Side-chain replacements in a nanobody designed against a ComF family protein

The target was a ComF family protein from Corynebacterium.

Target sequence: MSAKERGSGEARRIMGAVFAAAVRRLASDGHIMPPEITPVILIPAPTRSSSRRQRGGDPVTIACDFACSQLPSSSVLPLVRIGGRTRDSAELGASQRRRNLSGHIVPQTEFKRGISDKLRQRCAQATVILVDDVATTGATAAETELVAASLGIRIDMVLVLARA

Starting nanobody binder, numbered sequentially rather than by an antibody scheme: QVQLVESGGGLVQPGGSLRLSCAASGFTFSRHAMNWVRQPPGKGLEWVSGISAGGDSTTYADSVEGRFTIIRDNDKKMVYLQMTSLKTEDTAVYYCARERFYIPALGVPIIQVEGQGTQVTVSS

The two are predicted to dock like this:
Amino acid sequence: MSAKERGSGEARRIMGAVFAAAVRRLASDGHIMPPEITPVILIPAPTRSSSRRQRGGDPVTIACDFACSQLPSSSVLPLVRIGGRTRDSAELGASQRRRNLSGHIVPQTEFKRGISDKLRQRCAQATVILVDDVATTGATAAETELVAASLGIRIDMVLVLARA
Amino acid sequence: QVQLVESGGGLVQPGGSLRLSCAASGFTFSRHAMNWVRQPPGKGLEWVSGISAGGDSTTYADSVEGRFTIIRDNDKKMVYLQMTSLKTEDTAVYYCARERFYIPALGVPIIQVEGQGTQVTVSS
Repeated sequence: MSAKERGSGEARRIMGAVFAAAVRRLASDGHIMPPEITPVILIPAPTRSSSRRQRGGDPVTIACDFACSQLPSSSVLPLVRIGGRTRDSAELGASQRRRNLSGHIVPQTEFKRGISDKLRQRCAQATVILVDDVATTGATAAETELVAASLGIRIDMVLVLARA
Repeated sequence: QVQLVESGGGLVQPGGSLRLSCAASGFTFSRHAMNWVRQPPGKGLEWVSGISAGGDSTTYADSVEGRFTIIRDNDKKMVYLQMTSLKTEDTAVYYCARERFYIPALGVPIIQVEGQGTQVTVSS
């Protein structure tokens, strides 16, 4: 394993540890229920890597997996991806084509017909946290919340490492 | 959809009292810490008070401690702010809000205003 690959894996574990500690801090300070009482579901925010999930993995999703390994009864729900603009570009107006050039957020393929009642109920009984490494304007979070709501999932909190 | 509906504001003289109410719907109320924030005329938002998700911990801004009391009722999905000894500097639009963003380096959650607020005016 190259030094670059070891460094990348360590960075993702450190990021995951920061997310786990953040969840613990939020709980101990009373901002959310303790994970031992109310399970946590982490939804990784979409990145360009997550929209092409076959290209070596999404670093936020990997960090979320590590974070959940540190938390009781917690899981990762990769709910969304960045959609391709090419299928719909010819039918869109100028402002909609601009939005497509910046990418837009859609459900993962397995959820395009909706989510199961069991998954919806699991989310309803959990603290659902959208997780991202950098937030610039909150537009990704707002768009992800709309997609989640269309599937019957409410996002309770947005956790980000930094504001750009 | 999430709704937070504030009420109970009004015109009151200095030294007076008011009780603000906030009715919550569209989210699992008991899982969220709740806050009151206010916007004085021509100024930005100012945090006033918070109450933990479980209701067992309350916090107050220095300017209101001893005068204001935050209360929640998880069965009714209500948050209240009991205000006493009101001062002219308490004049503001008051909002109840839930915590929406967390950046670990900041150490505290960032609050999102989602309601229309209720006007409190303290004037002679």

All structures and outcomes described here were predicted by computer, and none was confirmed by experiment.

The first step took the starting binder as its parent, the design to beat, and changed Gly26 to Ser and Pro104 to Arg. Gly26 had only grazed target Arg154, while Pro104 had rested on target Val18, Ala22 and Leu159. The variant came out behind in the prediction and could not be placed reliably on the target. A charged side chain may have suited that nonpolar patch poorly, though either replacement could have been responsible.

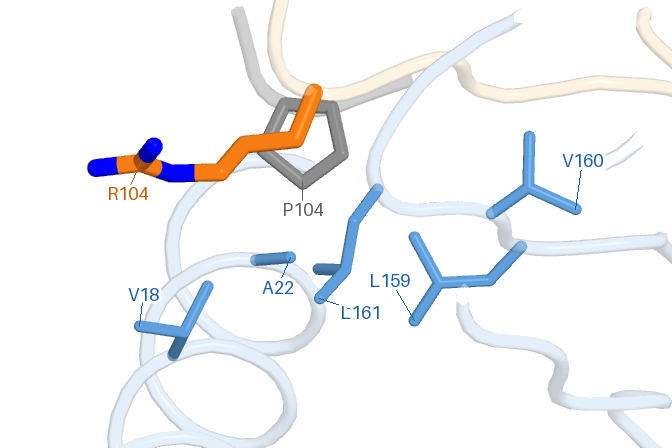
Binder Pro104 to Arg is shown near target Val18, Ala22 and Leu159, with the old side chain gray, the new one orange and target residues blue. Here and below, any dashes link polar atoms that lie close in one sampled model; a bond that most other predictions lack is treated as absent in the text.

Next came binder Tyr102 to Asn. The tyrosine had lain against target Ala22, Leu26 and Leu159, while its backbone hydrogen-bonded to the backbone of target Val158 and Val160. Predicted affinity decreased sharply, and no dependable binding mode emerged. Asparagine can make the same backbone bonds, so the likely loss was the large ring covering the hydrophobic surface between a target helix and strand.

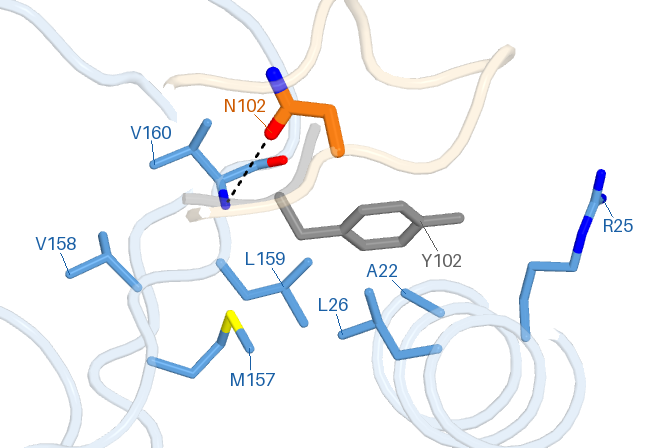
Binder Tyr102 to Asn is shown with target Ala22, Leu26 and Val158 through Val160.

Binder Ile110, which had made only marginal contact with target Arg163, was then changed to Tyr. The modelled interface deteriorated severely, leaving the binder's position uncertain. So faint an original contact did not explain the size of the loss.

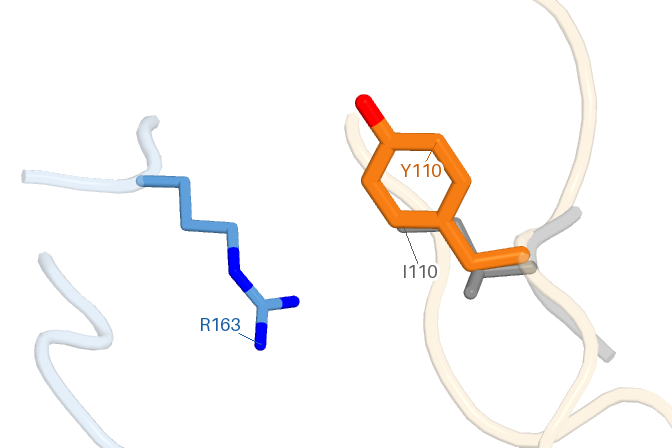
Binder Ile110 to Tyr is shown beside target Arg163.

The following step changed binder Leu106 to Ala, at a position with no consistent target contact. This replacement was predicted to diminish binding. Alanine made no lasting contact either, so the cause may have been indirect, perhaps through the shape of the binder's long third loop.

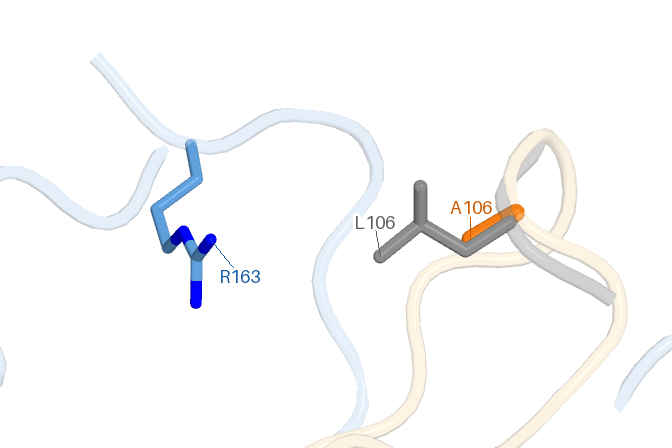
Binder Leu106 to Ala is shown with target Arg163.

Two binder replacements were then made together, Ser30 to Arg and Ala53 to Pro. Ser30 had brushed target Met33, and Ala53 had shared a backbone hydrogen bond with target Gly30. Predicted affinity increased greatly, and this variant became the parent. Arg30 only skimmed target Ala124, whereas Pro53 gave up the hydrogen bond and settled against target His31, Ile32 and Met33. A rigid ring fitted to this target loop plausibly outweighed the lost bond, but the step did not separate the two replacements.

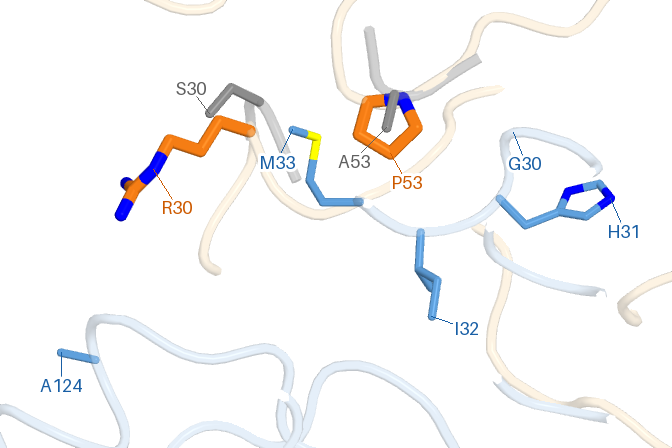
Binder Ser30 to Arg and Ala53 to Pro are shown with target Gly30 through Met33 and Ala124.

On this parent, binder Pro104 to Arg was tried alone, again removing the ring from target Val18, Ala22 and Leu159. The variant came out behind in the prediction. Arginine touched target Val18 and Leu161 and formed a backbone hydrogen bond with target Val160. Binder Ile103 also reached target Ala162, and binder Ala105 made a backbone bond with target Leu161. These additions apparently could not make up for proline's rigidity or its fit against Ala22 and Leu159.

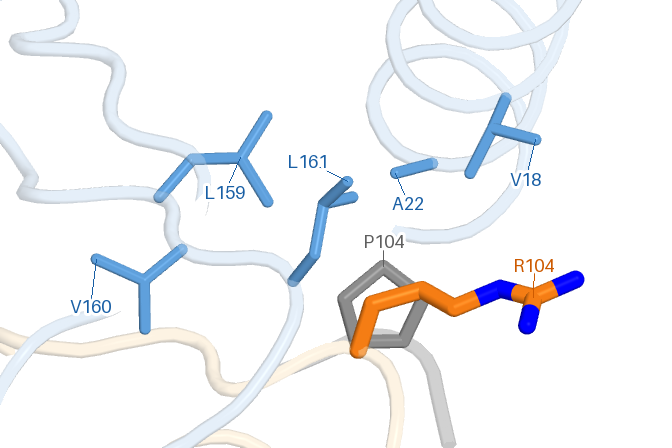
Binder Pro104 to Arg is shown among target Val18, Ala22 and Leu159 through Leu161.

Binder Arg100 to Leu followed. The arginine had formed a salt bridge with target Glu145 and a backbone hydrogen bond with target Val158. The modelled interface deteriorated badly, with no trustworthy placement of the binder. Leucine is shorter and uncharged, so losing the pairing with the glutamate was a likely cause.

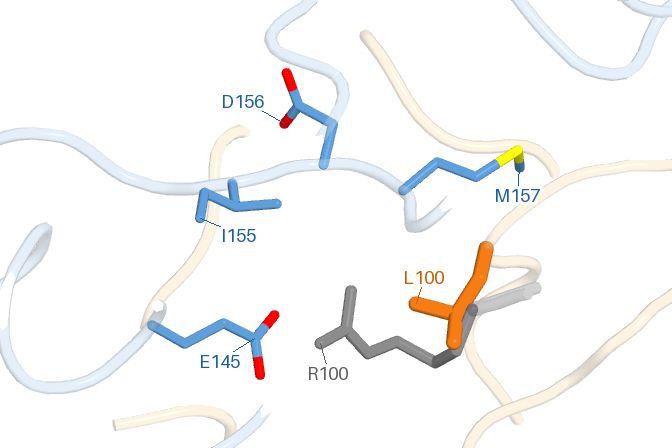
Binder Arg100 to Leu is laid onto the parent's pose, near target Glu145, Ile155 and Asp156.

The next step changed binder Gly107, in light contact with target Arg25 and Asp29, to Leu. Predicted affinity decreased. Leucine merely grazed target Arg25; elsewhere, binder Arg100 gained a hydrogen bond to the backbone of target Ile155, and binder Pro104 lost contact with target Val18. Glycine permits backbone angles that leucine disfavors, so the loop may have shifted unhelpfully.

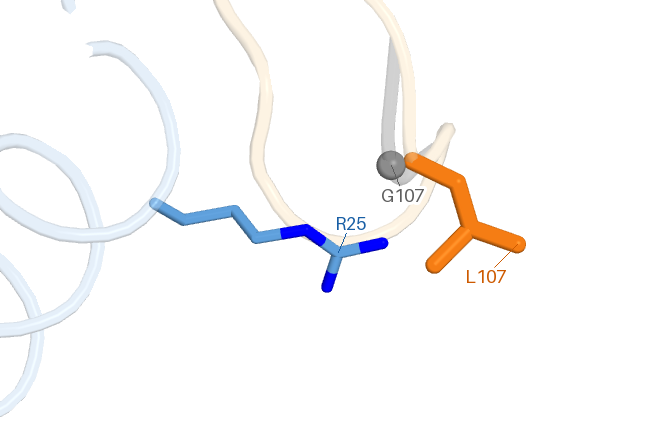
Binder Gly107 to Leu is shown beside target Arg25.

Binder Phe101 to Gly removed a ring that had leaned on target Val158. The variant fell far behind in the prediction, and its docking was uncertain. Glycine probably both sacrificed hydrophobic contact and loosened the stretch of backbone that paired with the target strand.

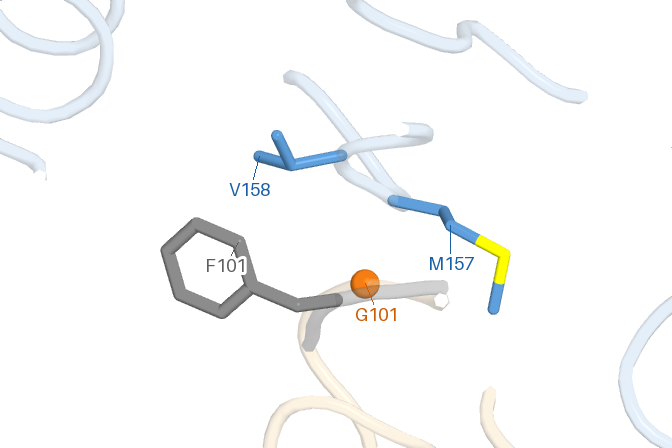
Binder Phe101 to Gly is shown with target Met157 and Val158.

Further along that loop, binder Ile103 to Asp was combined with Pro104 to Val. Ile103 had contacted target Val160 and Arg163, and Pro104 had covered target Val18, Ala22 and Leu159. The pair was predicted to diminish binding greatly and gave no reliable complex. A charge beside Val160 could have been costly despite the nearby arginine, as could losing proline's constraint, but their shares were unknown.

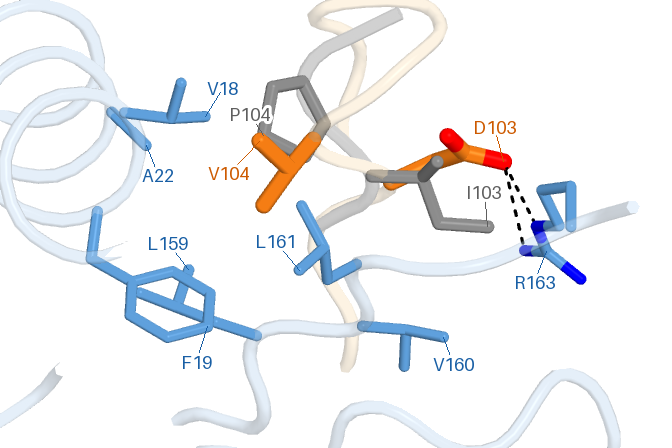
Binder Ile103 to Asp and Pro104 to Val are shown with target Val18, Ala22, Leu159, Val160 and Arg163.

In the binder's first loop, Thr28 to Asn altered a residue at the fringe of target Arg154 and Asp156. Predicted affinity was essentially unchanged, and the parent was kept. Asparagine lightly touched target Ala124 and Arg154, consistent with a peripheral site that accepted either small polar residue.

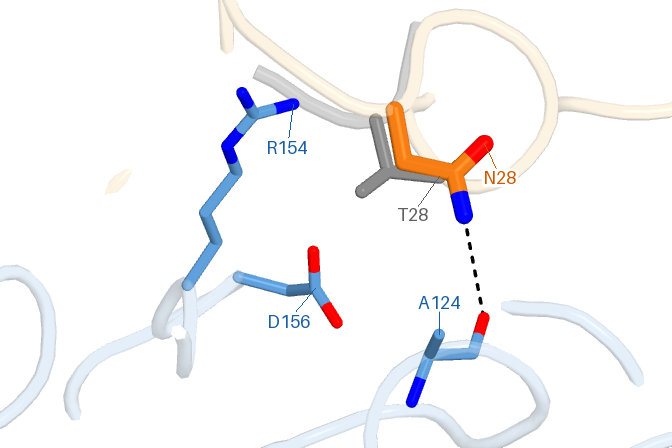
Binder Thr28 to Asn is shown near target Ala124, Arg154 and Asp156.

Binder Arg30, still only skimming target Ala124, was next changed to Lys. The variant came out about level in the prediction, and arginine stayed. Lysine had no persistent target contact, which suggested that arginine's glancing touch contributed little in this parent.

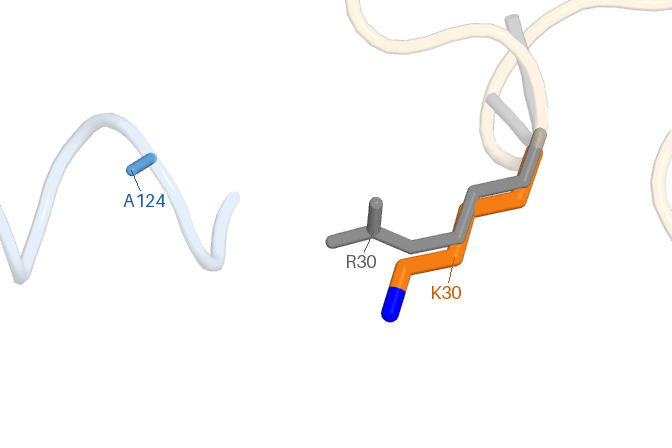
Binder Arg30 to Lys is shown with target Ala124.

The neighboring binder residue was then changed, Arg31 to His. Arginine had hydrogen-bonded to the backbone of target Ala124 and Ala126, rested on Ala126 and formed a salt bridge with target Asp156. The modelled interface improved, and the replacement was carried forward. Histidine kept the interactions with Ala126, and both pressed against and hydrogen-bonded to Asp156. Binder Arg30 and Arg100 gained hydrogen bonds to the backbone of target Ala124 and Ile155, respectively, although binder Pro104 lost target Val18. The compact ring may have fitted this polar site more closely while leaving Ala124 free for Arg30.

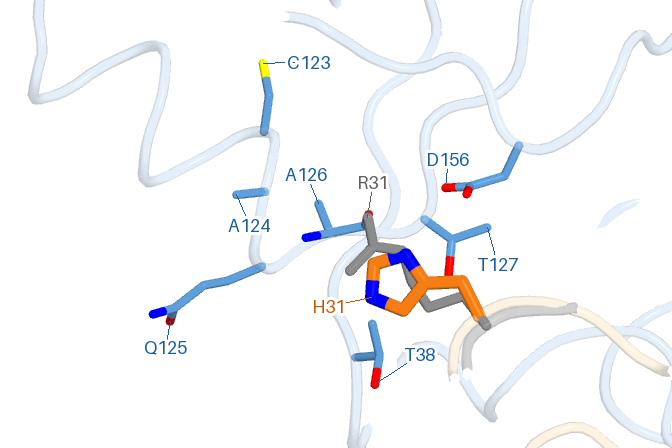
Binder Arg31 to His is shown with target Thr38, Ala124 through Thr127 and Asp156.

With that histidine in place, binder Arg30 to Trp replaced the residue now bonded to the backbone of target Ala124. Predicted affinity decreased. Tryptophan lay against target Met33 instead, and this nonpolar contact seemingly did not compensate for the lost hydrogen bond or the added bulk.

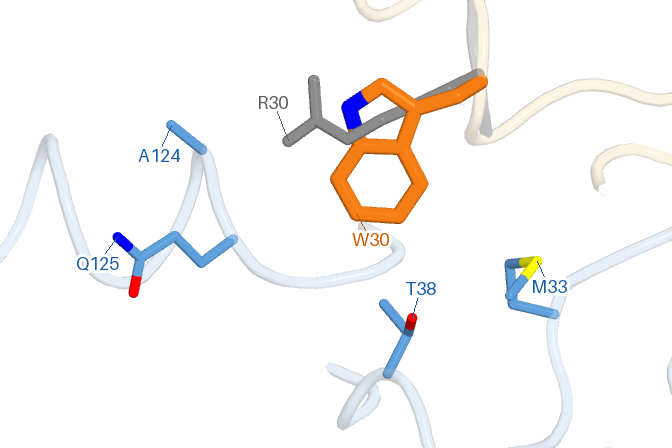
Binder Arg30 to Trp is shown among target Met33, Thr38, Ala124 and Gln125.

Another step changed binder Phe101, whose ring sat on target Val158, to Met. The replacement was predicted to boost binding and became part of the parent. Methionine reached both target Val158 and Val160, while binder Ile103 lost its contact with target Arg163. Taken with the glycine result, this suggested that the position needed a hydrophobic side chain, and that a flexible one followed the target strand better than a ring.

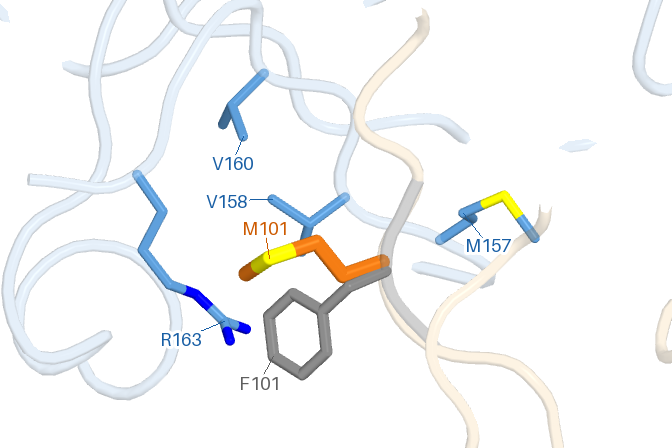
Binder Phe101 to Met is shown with target Met157, Val158, Val160 and Arg163.

Its binder neighbors were then replaced together, Arg100 to Tyr and Tyr102 to Leu. Arg100 had paired with target Glu145 and hydrogen-bonded to the backbone of target Ile155, Asp156 and Val158. Tyr102 had covered target Ala22, Leu26 and Leu159 and made backbone bonds with target Val158 and Val160. The variant came out far behind in the prediction, without a credible bound arrangement. Losing the charge at one position or the ring at the other could each have contributed.

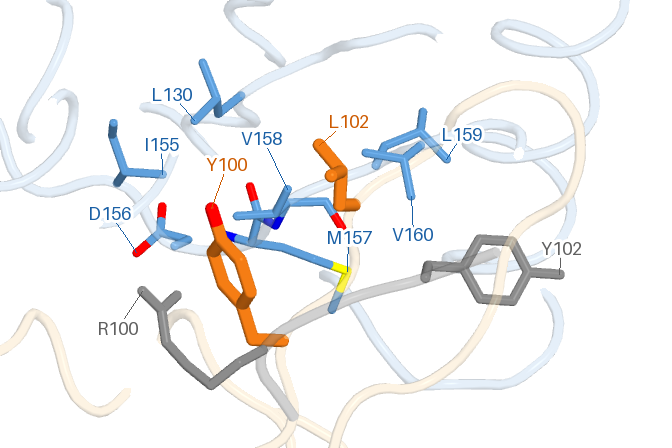
Binder Arg100 to Tyr and Tyr102 to Leu are laid onto the parent's pose, with target Leu130 and Ile155 through Val160.

Binder Arg100 to Leu was then tried in this parent, where arginine held that same salt bridge and set of hydrogen bonds. Predicted affinity again decreased steeply, and the binder's placement was unresolved. Binder His31 and Met101 apparently had not reduced the need for a long, positive side chain here.

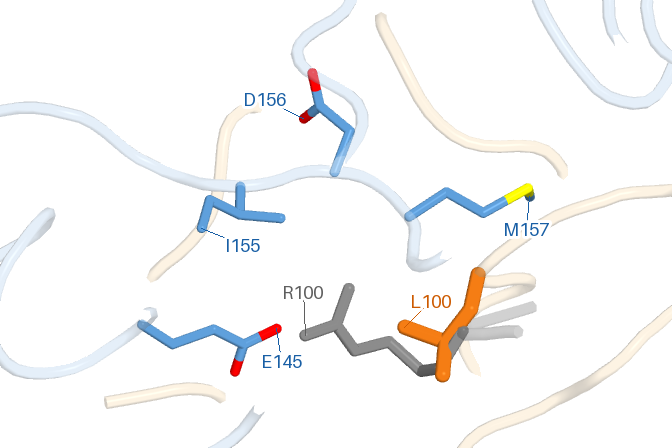
Binder Arg100 to Leu is superimposed on the parent's pose, beside target Glu145 and Ile155 through Met157.

Binder His31 to Arg and Pro53 to Ala together restored two starting residues. The histidine had engaged target Ala126 and Asp156, and the proline had nestled against target His31, Ile32 and Met33. The modelled interface deteriorated greatly. Arg31 lay against target Thr38 and Gln125 and bonded to the backbone of target Ala124 and Gln125, while Ala53 touched target Ile32 and regained its backbone bond with target Gly30. Binder Arg30 lost its bond to target Ala124, and binder Met101 lost target Val160. The two arginines may have competed for Ala124, though the reduced packing at position 53 could also have mattered.

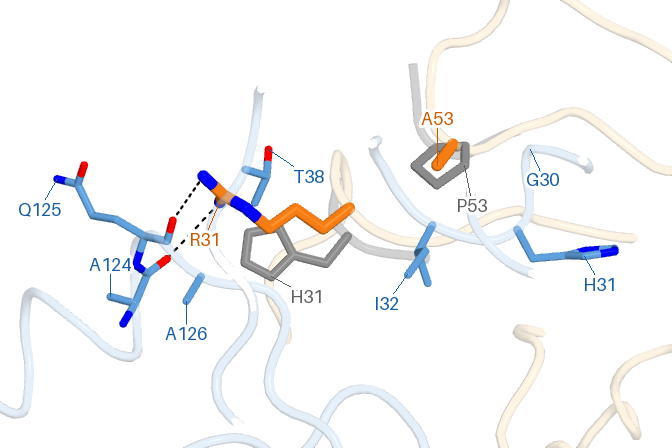
Binder His31 to Arg and Pro53 to Ala are shown with target Gly30 through Ile32, Thr38 and Ala124 through Ala126.

The best design overall carried Ser30 to Arg, Arg31 to His, Ala53 to Pro and Phe101 to Met, and it came out far ahead of the start in the prediction, with a confidently modelled interface.

Final binder sequence: QVQLVESGGGLVQPGGSLRLSCAASGFTFRHHAMNWVRQPPGKGLEWVSGISPGGDSTTYADSVEGRFTIIRDNDKKMVYLQMTSLKTEDTAVYYCARERMYIPALGVPIIQVEGQGTQVTVSS

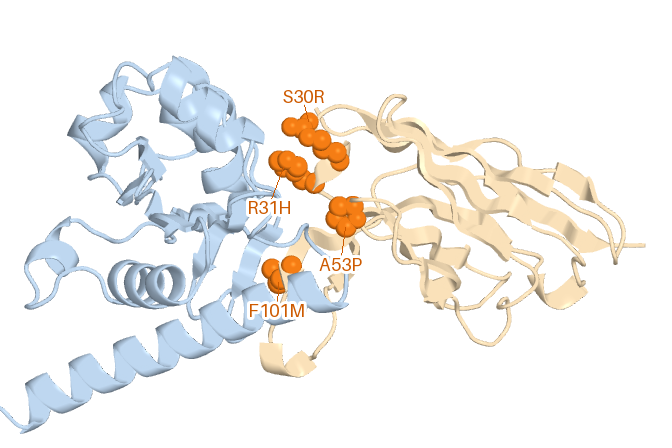
The whole final complex is shown with the target pale blue, the binder pale orange and side chains that differ from the start as orange spheres.

Against this target, the predictions favored a binder whose residues 100 to 104 ran alongside target Val158 to Val160, held by backbone hydrogen bonds. They preferred arginine at 100 to reach target Glu145, a flexible hydrophobic residue such as methionine at 101, and tyrosine's broad ring at 102 over target Ala22, Leu26 and Leu159. Nonpolar Ile103 and compact Pro104 completed this segment, although Ile103 was never varied alone.

Around that core, the predictions favored histidine at binder position 31, hydrogen-bonding to target Ala126 and Asp156, and proline at 53 against the target's His31 to Met33 loop, introduced together with arginine at 30. Binder His32 also bonded to target Asp156, and binder Glu99 to target His31, but neither was varied. Similar polar residues were tolerated at binder positions 28 and 30 in the parent where they were tried. The predictions disfavored removing the charge at 100, stripping hydrophobic bulk from 101 or 102, placing arginine at 104 or tryptophan at 30, and making the tested replacements of binder Leu106, Gly107 and Ile110, which mattered despite little or no contact with the target.